# Changing a three-helix minibinder against a DUF4286 domain

A phenylalanine on one strand of the target gives this site its character: a broad, greasy aromatic ring with charged and polar neighbours. The target is a DUF4286 domain-containing protein, and the binder is a 79-residue minibinder. The structures here are computed models, and every binding effect described is a computational prediction, not a measurement.

Target sequence: MIIYNVTVKVEAGIADAWLEWLLNEHIPDIMATECFSDYKVVRLLEVDDTEGPTYAIQYHADSKALYNHYIIKHAADMRQKSFDKWGERFIAFRSVMQIVK

Starting binder sequence: HSLKYYIMVLRFARQILDKARRQGGQVALIRGIKIKIKETMDDLIESVNGNLNEEEEKLYRELKITYKEAKDYIKENSQ

Modelled complex:
């Protein structure tokens, strides 16, 4: 099982609206690509959040091939949607992991 | 992107990396930070067609230092 992890620091002024959009629009759009079978949303604790919260969205892909397909076919469009809506008011970085147990 | 955005990326990257160095952290997250720093360095250069002013040069150097620190962390904490 592959975890596609997106860590996002969100400007405080948009954080509530961004989270609502994330849960009600962005995650559903990503899940609709059928590259992922599940997801988790967590908030990072013990970080400096004076300028806004930090979240991690962990998408579960059943195989590396499904993850690779998402990256090749869909990732750029999904990044563009986020930028079109929120501009520079969030910072995202991405990691990929494999579940070993 | 704006200069403010690049400064915020640097600040965020420093926070994550410095915490990992003090307390331990997931190497995969530091790999993600490294990639983000490199992308940010490249974007900064492109945004001004290679003509960095004094503030931008200082920021670029700080990004480059942070990039190297992320690479070293990954090397020290990977198989």
């Amino acid at each position: 099982m592959i975890i596609y992890n997106v860590t996002v620091k969100v400007e405080a002024g948009i954080a509530d609206a961004w989270l609502e959009w994330l849960l009600n629009e962005h995650i559903p759009d990503i899940m609709a690509t059928e590259c992922f079978s599940d997801y988790k949303v967590v908030r990072l604790l013990e970080v400096d959040d004076t300028e806004g919260p930090t979240y991690a969205i962990q998408y579960h892909a059943d195989s590396k091939a499904l993850y690779n397909h998402y990256i090749i076919k869909h990732a750029a469009d999904m990044r563009q949607k986020s930028f079109d809506k929120w501009g520079e008011r969030f910072i995202a970085f991405r990691s990929v992991m494999q579940i070993v147990k | 992107h704006s200069l403010k955005y690049y400064i915020m990326v640097l600040r965020f990257a420093r926070q994550i990396l410095d915490k990992a160095r003090r307390q331990g952290g997931q190497v995969a997250l530091i790999r993600g930070i490294k990639i983000k720093i490199k992308e940010t360095m490249d974007d900064l250069i492109e945004s001004v067609n290679g003509n960095l002013n004094e503030e931008e040069e200082k920021l670029y150097r700080e990004l480059k230092i942070t990039y190297k620190e992320a690479k070293d962390y990954i090397k020290e904490n990977s198989q």

That phenylalanine is the target's F93. In the starting model, the binder's F12 (helix 1) and I33 and K36 (helix 2) packed against it. F12 also reached the target's K9, T54 and I91. Around this greasy centre lay an acidic rim: the binder's R11 formed a salt bridge with the target's E51, K19 bonded to the backbone of E46, and H1 and S2 met E88. Each step below changed the current lead, meaning the best design so far.

## F12Q, H1S and K19R

The first step changed three binder residues. F12, on helix 1, packed on the target's K9, T54, I91 and F93. H1, in the leading loop, packed on F83 and E88 and hydrogen-bonded to E88. K19, further along helix 1, bonded to the backbone of E46.

The predicted binding outcome for the trio, against the starting design, was a large loss, so the start remained the current lead. Q12 kept only K9 and F93, S1 hardly met E88, and R19 held its bond to E46. Hydrogen bonds from S2, A28 and K36 also disappeared. A polar glutamine probably suits this greasy patch less well than an aromatic ring, though the three changes cannot be separated.

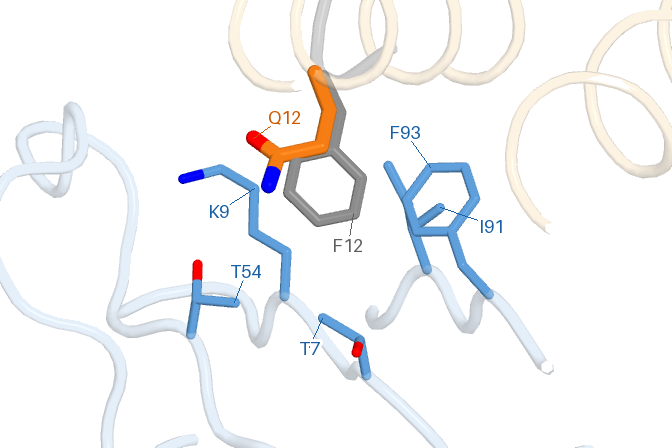
Close-up of F12Q, with the old side chain in gray, the new one in orange and the target's T7, K9, T54, I91 and F93 in blue. Each close-up shows one of several predicted models, with close polar atoms joined by dashes; the discussion ignores those that don't recur across predictions.

## S2A, F12L and Q15M

This step returned to the starting residues and changed three others. S2 made both a backbone and a side-chain hydrogen bond to the target's E88. F12 had the contacts just described. Q15, on helix 1, packed on D48 and bonded to its backbone.

According to the prediction, the combination made the binder worse at holding the target than the current lead, and it was not kept. A2 retained only the backbone bond, L12 lost T54, and M15 moved from D48 to V47. Alanine and methionine cannot replace the lost side-chain hydrogen bonds, which may have outweighed new packing by I16 on F93 and Q26 on M97.

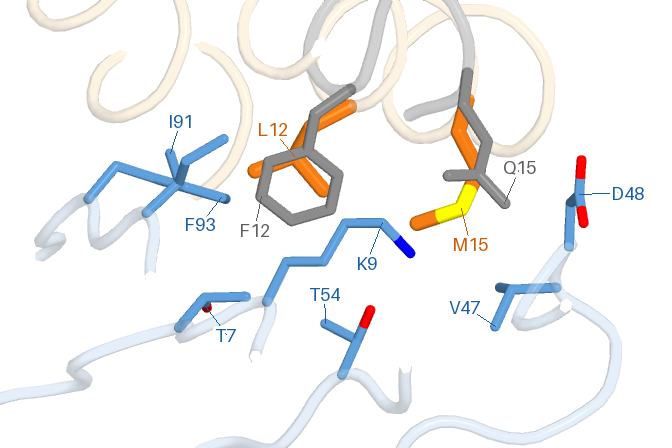
Close-up of F12L and Q15M with the target's T7, K9, V47, D48, T54, I91 and F93.

## Y5N, R11Y and A28K

Y5, near the start of helix 1, packed on the target's E88 and I91. R11 held its salt bridge with E51. A28, on helix 2, packed on M97 and made a backbone hydrogen bond to S95. All three were changed together.

Carrying them, the binder was probably a much weaker one than the current lead, which stayed in place. The model gave no pose reliable enough to read new contacts from. One plausible contribution is that tyrosine at position 11 cannot supply the positive charge that faced E51.

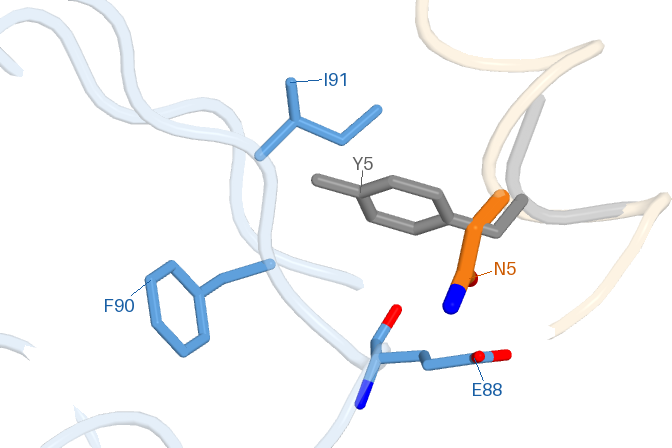
Close-up of Y5N, laid onto the earlier design's pose, near the target's E88, F90 and I91.

## M8E, R11D and L29V

M8 and R11, both on helix 1, met the target's E51, the first by packing and the second through a salt bridge. L29, on helix 2, made only slight contact with N5, T7, F93 and S95.

The three substitutions together were predicted to reduce affinity for the target relative to the current lead, which was retained. E8 now sat near E51 with the same negative charge, and D11 had no steady contact. V29 did pack on F93, and Q26 on M97. The likeliest problem is charge: two acidic side chains were brought in where the target is already acidic.

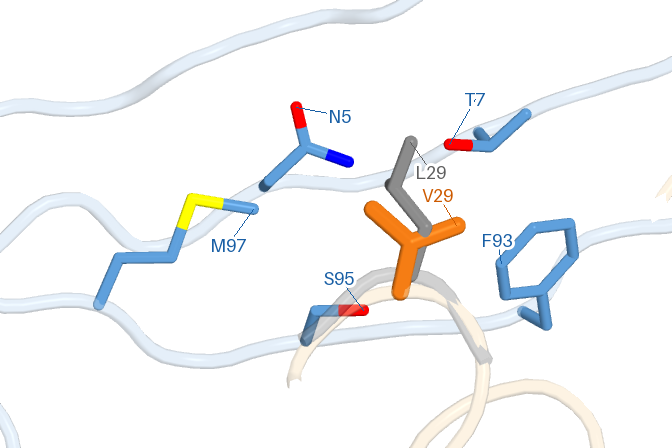
Close-up of L29V with the target's N5, T7, F93, S95 and M97.

## H1M, Y5W and I33M

H1 packed on the target's F83 and E88 and hydrogen-bonded to E88. Y5 packed on E88 and I91, and I33, on helix 2, packed on F93.

The predicted binding outcome for this set, compared with the current lead, was a gain. M1, W5 and M33 were carried forward. M1 gave up the hydrogen bond but kept its packing, while W5 and M33 kept the same partners as before. I16 now packed on F93, K19 on V47, and R22 bonded to the backbone of E46. Tryptophan's larger aromatic surface may have helped, but the contacts do not show which change mattered.

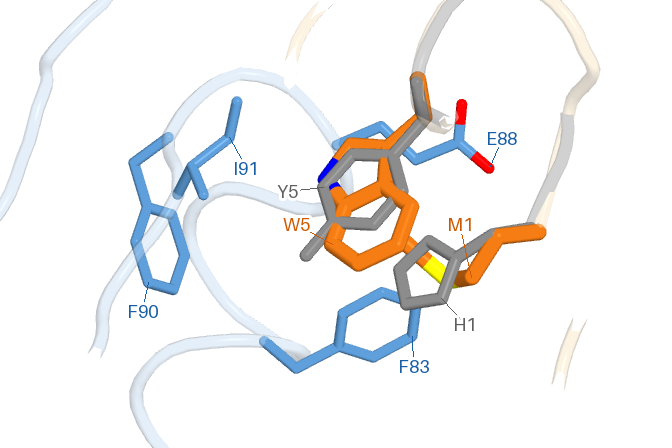
Close-up of Y5W and H1M with the target's F83, E88, F90 and I91.

## I16L, Q23K and M33I

In the new lead, I16 (helix 1) and M33 (helix 2) both packed on the target's F93, while Q23, towards the end of helix 1, hydrogen-bonded to E46.

According to the prediction, these changes made the binder no better or worse at holding the target than the current lead, so they were not adopted. L16 and I33 still packed on F93, and K23 formed a salt bridge with E46. Elsewhere, small gains and losses accompanied them, including loss of A28's backbone bond to S95. Exchanging one greasy side chain for another probably altered little.

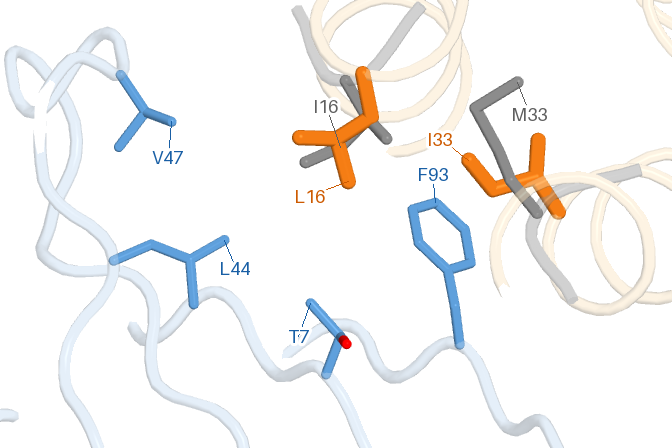
Close-up of I16L and M33I with the target's T7, L44, V47 and F93.

## M8H and M33Y

M8 packed on the target's E51 and M33 on F93, from helix 1 and helix 2 respectively. This step replaced both with ring-bearing side chains.

Carrying the pair, the binder was probably far weaker than the current lead, which did not change. No dependable pose emerged, so the contacts cannot explain the result. Tyrosine is bulkier and more polar than methionine and may have fitted poorly against F93, but histidine at position 8 could equally have been at fault.

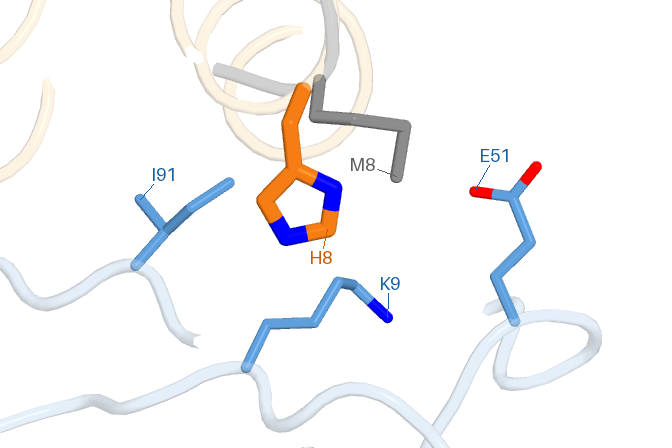
Close-up of M8H, laid onto the earlier design's pose, near the target's K9, E51 and I91.

## K19Y and Y67H

K19, on helix 1, packed on the target's V47. Y67, on helix 3, had no steady contact with the target.

The two substitutions were predicted to enhance affinity for the target over the current lead, and Y19 and H67 were carried forward. Y19 still packed on V47, and H67 remained away from the interface. Q15 gained a hydrogen bond to E51, while A28 lost its backbone bond to S95. An aromatic ring may cover V47 better than a flexible, charged lysine, although the pair was never split.

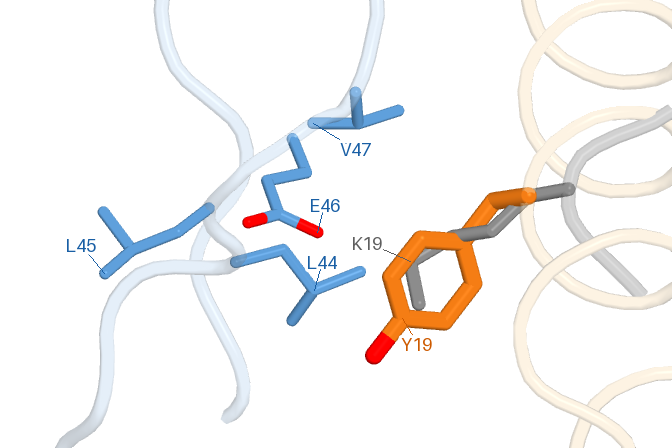
Close-up of K19Y with the target's L44, L45, E46 and V47.

## F12I, I16M and Y19H

All three residues lie on helix 1. F12 packed on the target's K9, T54, I91 and F93, I16 on F93, and Y19 on V47.

The predicted binding outcome, set against the current lead, was a large loss, and the lead stood. I12 lost T54, M16 still packed on F93, and H19 made only faint contact with E46. Q15 exchanged its bonds to K9 and E51 for one to D48, and K36 came near the like-charged R94. Smaller or more polar side chains at 12 and 19 probably covered the greasy surface less fully.

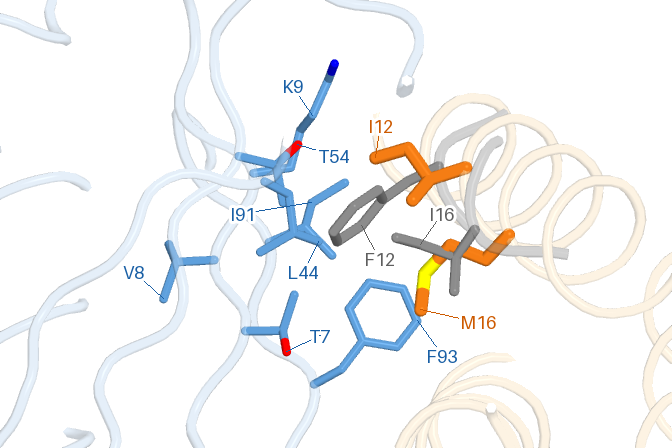
Close-up of F12I and I16M with the target's T7, V8, K9, L44, T54, I91 and F93.

## V9G, Y19D and A28S

V9, on helix 1, packed on the target's I91. Y19 packed on V47, and A28, on helix 2, on M97. Each received a smaller or more polar replacement.

According to the prediction, this made the binder much worse at holding the target than the current lead, which was kept. With no trustworthy pose, the new contacts are unknown. Glycine has no side chain to pack on I91, which is one likely cost among three changes.

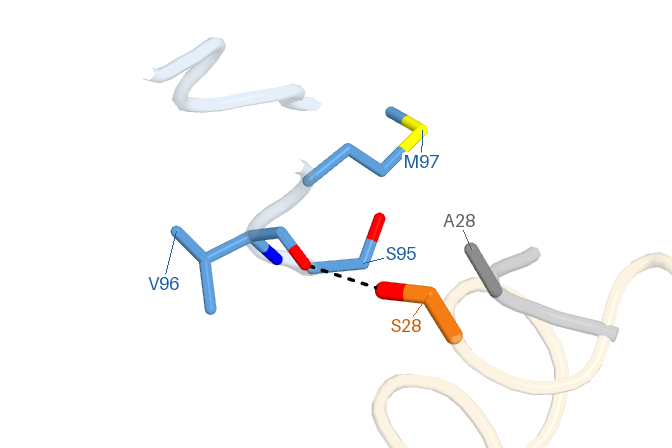
Close-up of A28S with the target's S95, V96 and M97.

## K4H, F12L and A28Y

K4, on helix 1, had no steady target contact. F12 packed on the target's K9, T54, I91 and F93, and A28 on M97.

With these changes, the binder was probably no different from the current lead, and none was carried forward. H4 stayed clear of the target and L12 again lost T54. Y28 packed on N5, S95 and M97 and made a backbone hydrogen bond to S95. The added aromatic contact at 28 may have offset a poorer fit at 12, but this step cannot prove it.

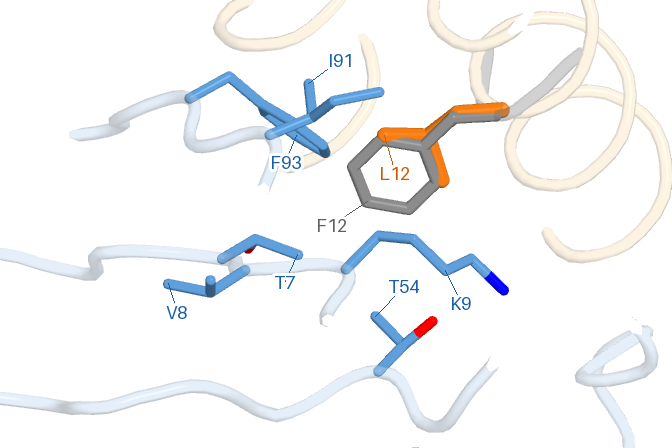
Close-up of F12L with the target's T7, V8, K9, T54, I91 and F93.

## R11P, L29I and G32F

R11 held the salt bridge with the target's E51. On helix 2, L29 now packed on T7 and F93, while G32 lightly met F93, R94 and S95.

The trio was predicted to reduce affinity sharply relative to the current lead, which remained. The model found no convincing pose. Proline commonly disrupts a helix and also removes the arginine's charge, so R11P is a reasonable suspect, though not an isolated one.

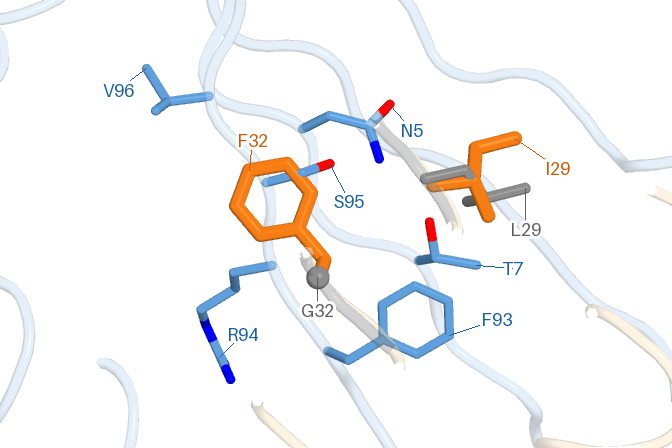
Close-up of L29I and G32F, laid onto the earlier design's pose, near the target's N5, T7, F93, R94, S95 and V96.

## F12M, I16Y and L29Y

F12 packed on the target's K9, T54, I91 and F93, I16 on F93, and L29 on T7 and F93.

The predicted binding outcome for this set, beside the current lead, was a large loss, so it went no further. M12 lost T54, Y16 touched L44 and F93, and Y29 moved to M97. R11 gained a salt bridge with D48, but Q15 lost its bonds to K9 and E51, and Y19 left V47. New contacts did not make up for this; bulky tyrosines may have disturbed the greasy packing.

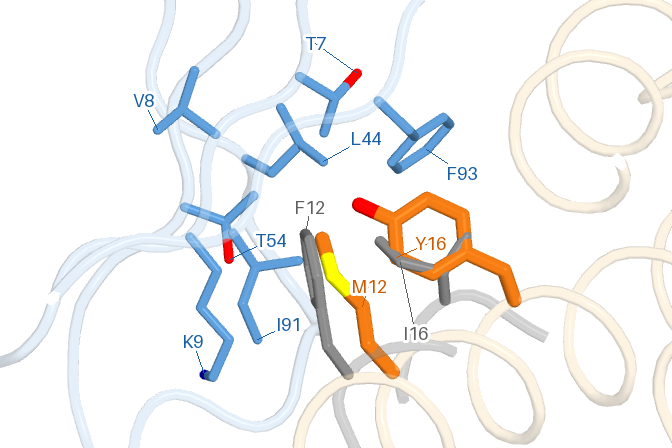
Close-up of F12M and I16Y with the target's T7, V8, K9, L44, T54, I91 and F93.

## M1H, W5Y and M33I

This step restored the starting residues at three positions. M1 packed on the target's F83 and E88, W5 on E88 and I91, and M33 on F93.

According to the prediction, the binder was neither better nor worse at holding the target than the current lead, which kept M1, W5 and M33. H1 regained a hydrogen bond to E88 but lost F83, while Y5 and I33 kept their predecessors' partners. The earlier gain from the opposite changes therefore did not reappear as a loss here, so any advantage of these residues may depend on the rest of the design.

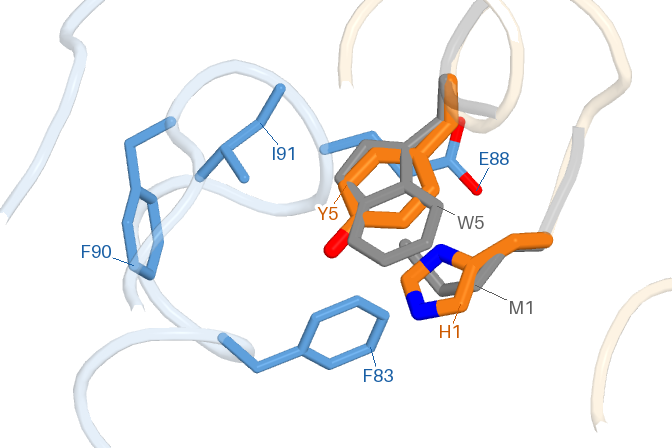
Close-up of W5Y and M1H with the target's F83, E88, F90 and I91.

## K4Q, V9Y and Q15Y

K4 had no steady target contact. V9 packed on the target's I91. Q15 packed on D48 and hydrogen-bonded to K9 and E51.

Carrying these changes, the binder was probably much weaker than the current lead, which was unchanged. Q4 remained without contact and Y9 stayed on I91. Y15 packed on V47 and D48 and bonded to T54, but the links to K9 and E51 were gone. Q23, A28 and L29 also lost contacts. Losing polar partners beside charged residues may have contributed.

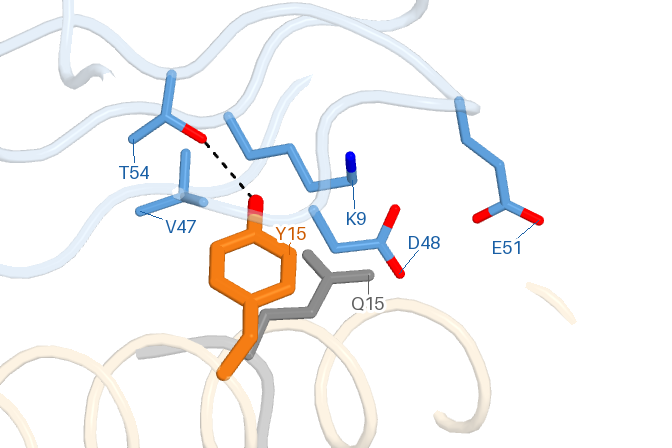
Close-up of Q15Y with the target's K9, V47, D48, E51 and T54.

## V9L, F12Y and L29S

V9 packed on the target's I91, F12 on K9, T54, I91 and F93, and L29 on T7 and F93.

The three substitutions were predicted to reduce affinity greatly compared with the current lead, and none was kept. L9 packed on I91 and F93, and Y12 held all four of its predecessor's partners. S29, however, only brushed S95, M8 lost E51, and Q15 lost K9 and E51. Small, polar serine probably made a poor substitute for greasy leucine beside F93.

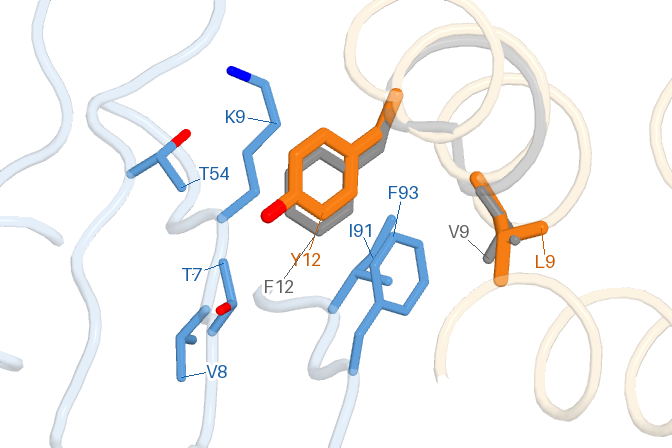
Close-up of F12Y and V9L with the target's T7, V8, K9, T54, I91 and F93.

## K4R, A28F and A70L

K4 on helix 1 and A70 on helix 3 had no steady target contact. A28, on helix 2, packed on the target's M97.

The predicted binding outcome, measured against the current lead, was a gain, and R4, F28 and L70 were carried forward. F28 packed on N5, S95 and M97 and made a backbone hydrogen bond to S95, while Y19 added contact with E46. R4 and L70 still did not touch the target. The larger aromatic surface at 28 is the most visible likely reason, but the other two changes cannot be ruled out.

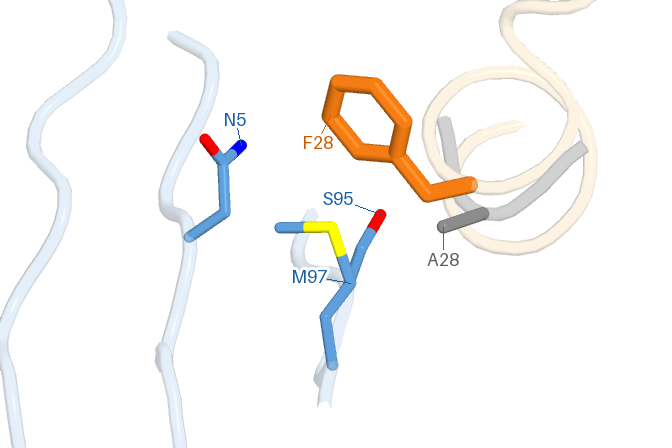
Close-up of A28F with the target's N5, S95 and M97.

## The final design

This last lead was the best design overall, and it was predicted to bind far better than the start. It differs by H1M, K4R, Y5W, K19Y, A28F, I33M, Y67H and A70L.

Final binder sequence: MSLRWYIMVLRFARQILDYARRQGGQVFLIRGMKIKIKETMDDLIESVNGNLNEEEEKLYRELKITHKELKDYIKENSQ

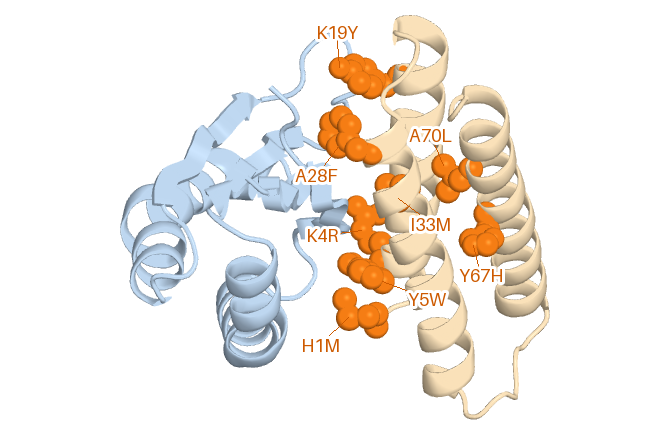
The whole final complex, with the target in pale blue, the binder in pale orange and the side chains that differ from the start as orange spheres.

## What this target wants from a binder

The predictions favor a greasy centre on the target's F93 and I91. F12 is its anchor: no replacement there came with a gain. Leucine appeared once in a loss and once in a neutral set, while glutamine, isoleucine, methionine and tyrosine all came with large losses. Retaining V9 and L29 is also favored, since every set that changed either one fared worse. Positions 16 and 33 tolerated leucine and isoleucine respectively in neutral sets, but tyrosine at either came with a large loss.

At the edges, aromatic side chains look useful. Phenylalanine at 28 and tyrosine at 19 arrived with gains, and tyrosine at 28 with a neutral result. Tryptophan at 5 also arrived with a gain, yet tyrosine later served about as well in a combined reversal.

Facing the target's acidic E46, D48, E51 and E88, the binder does best, by prediction, to keep R11's positive charge and the hydrogen-bonding side chains of S2 and Q15. Lysine at 23 was tolerated. Acidic residues near E51, proline at 11, and small or polar replacements in the greasy centre are best avoided. Because the changes came in groups, these are leanings for each position, not separate proofs.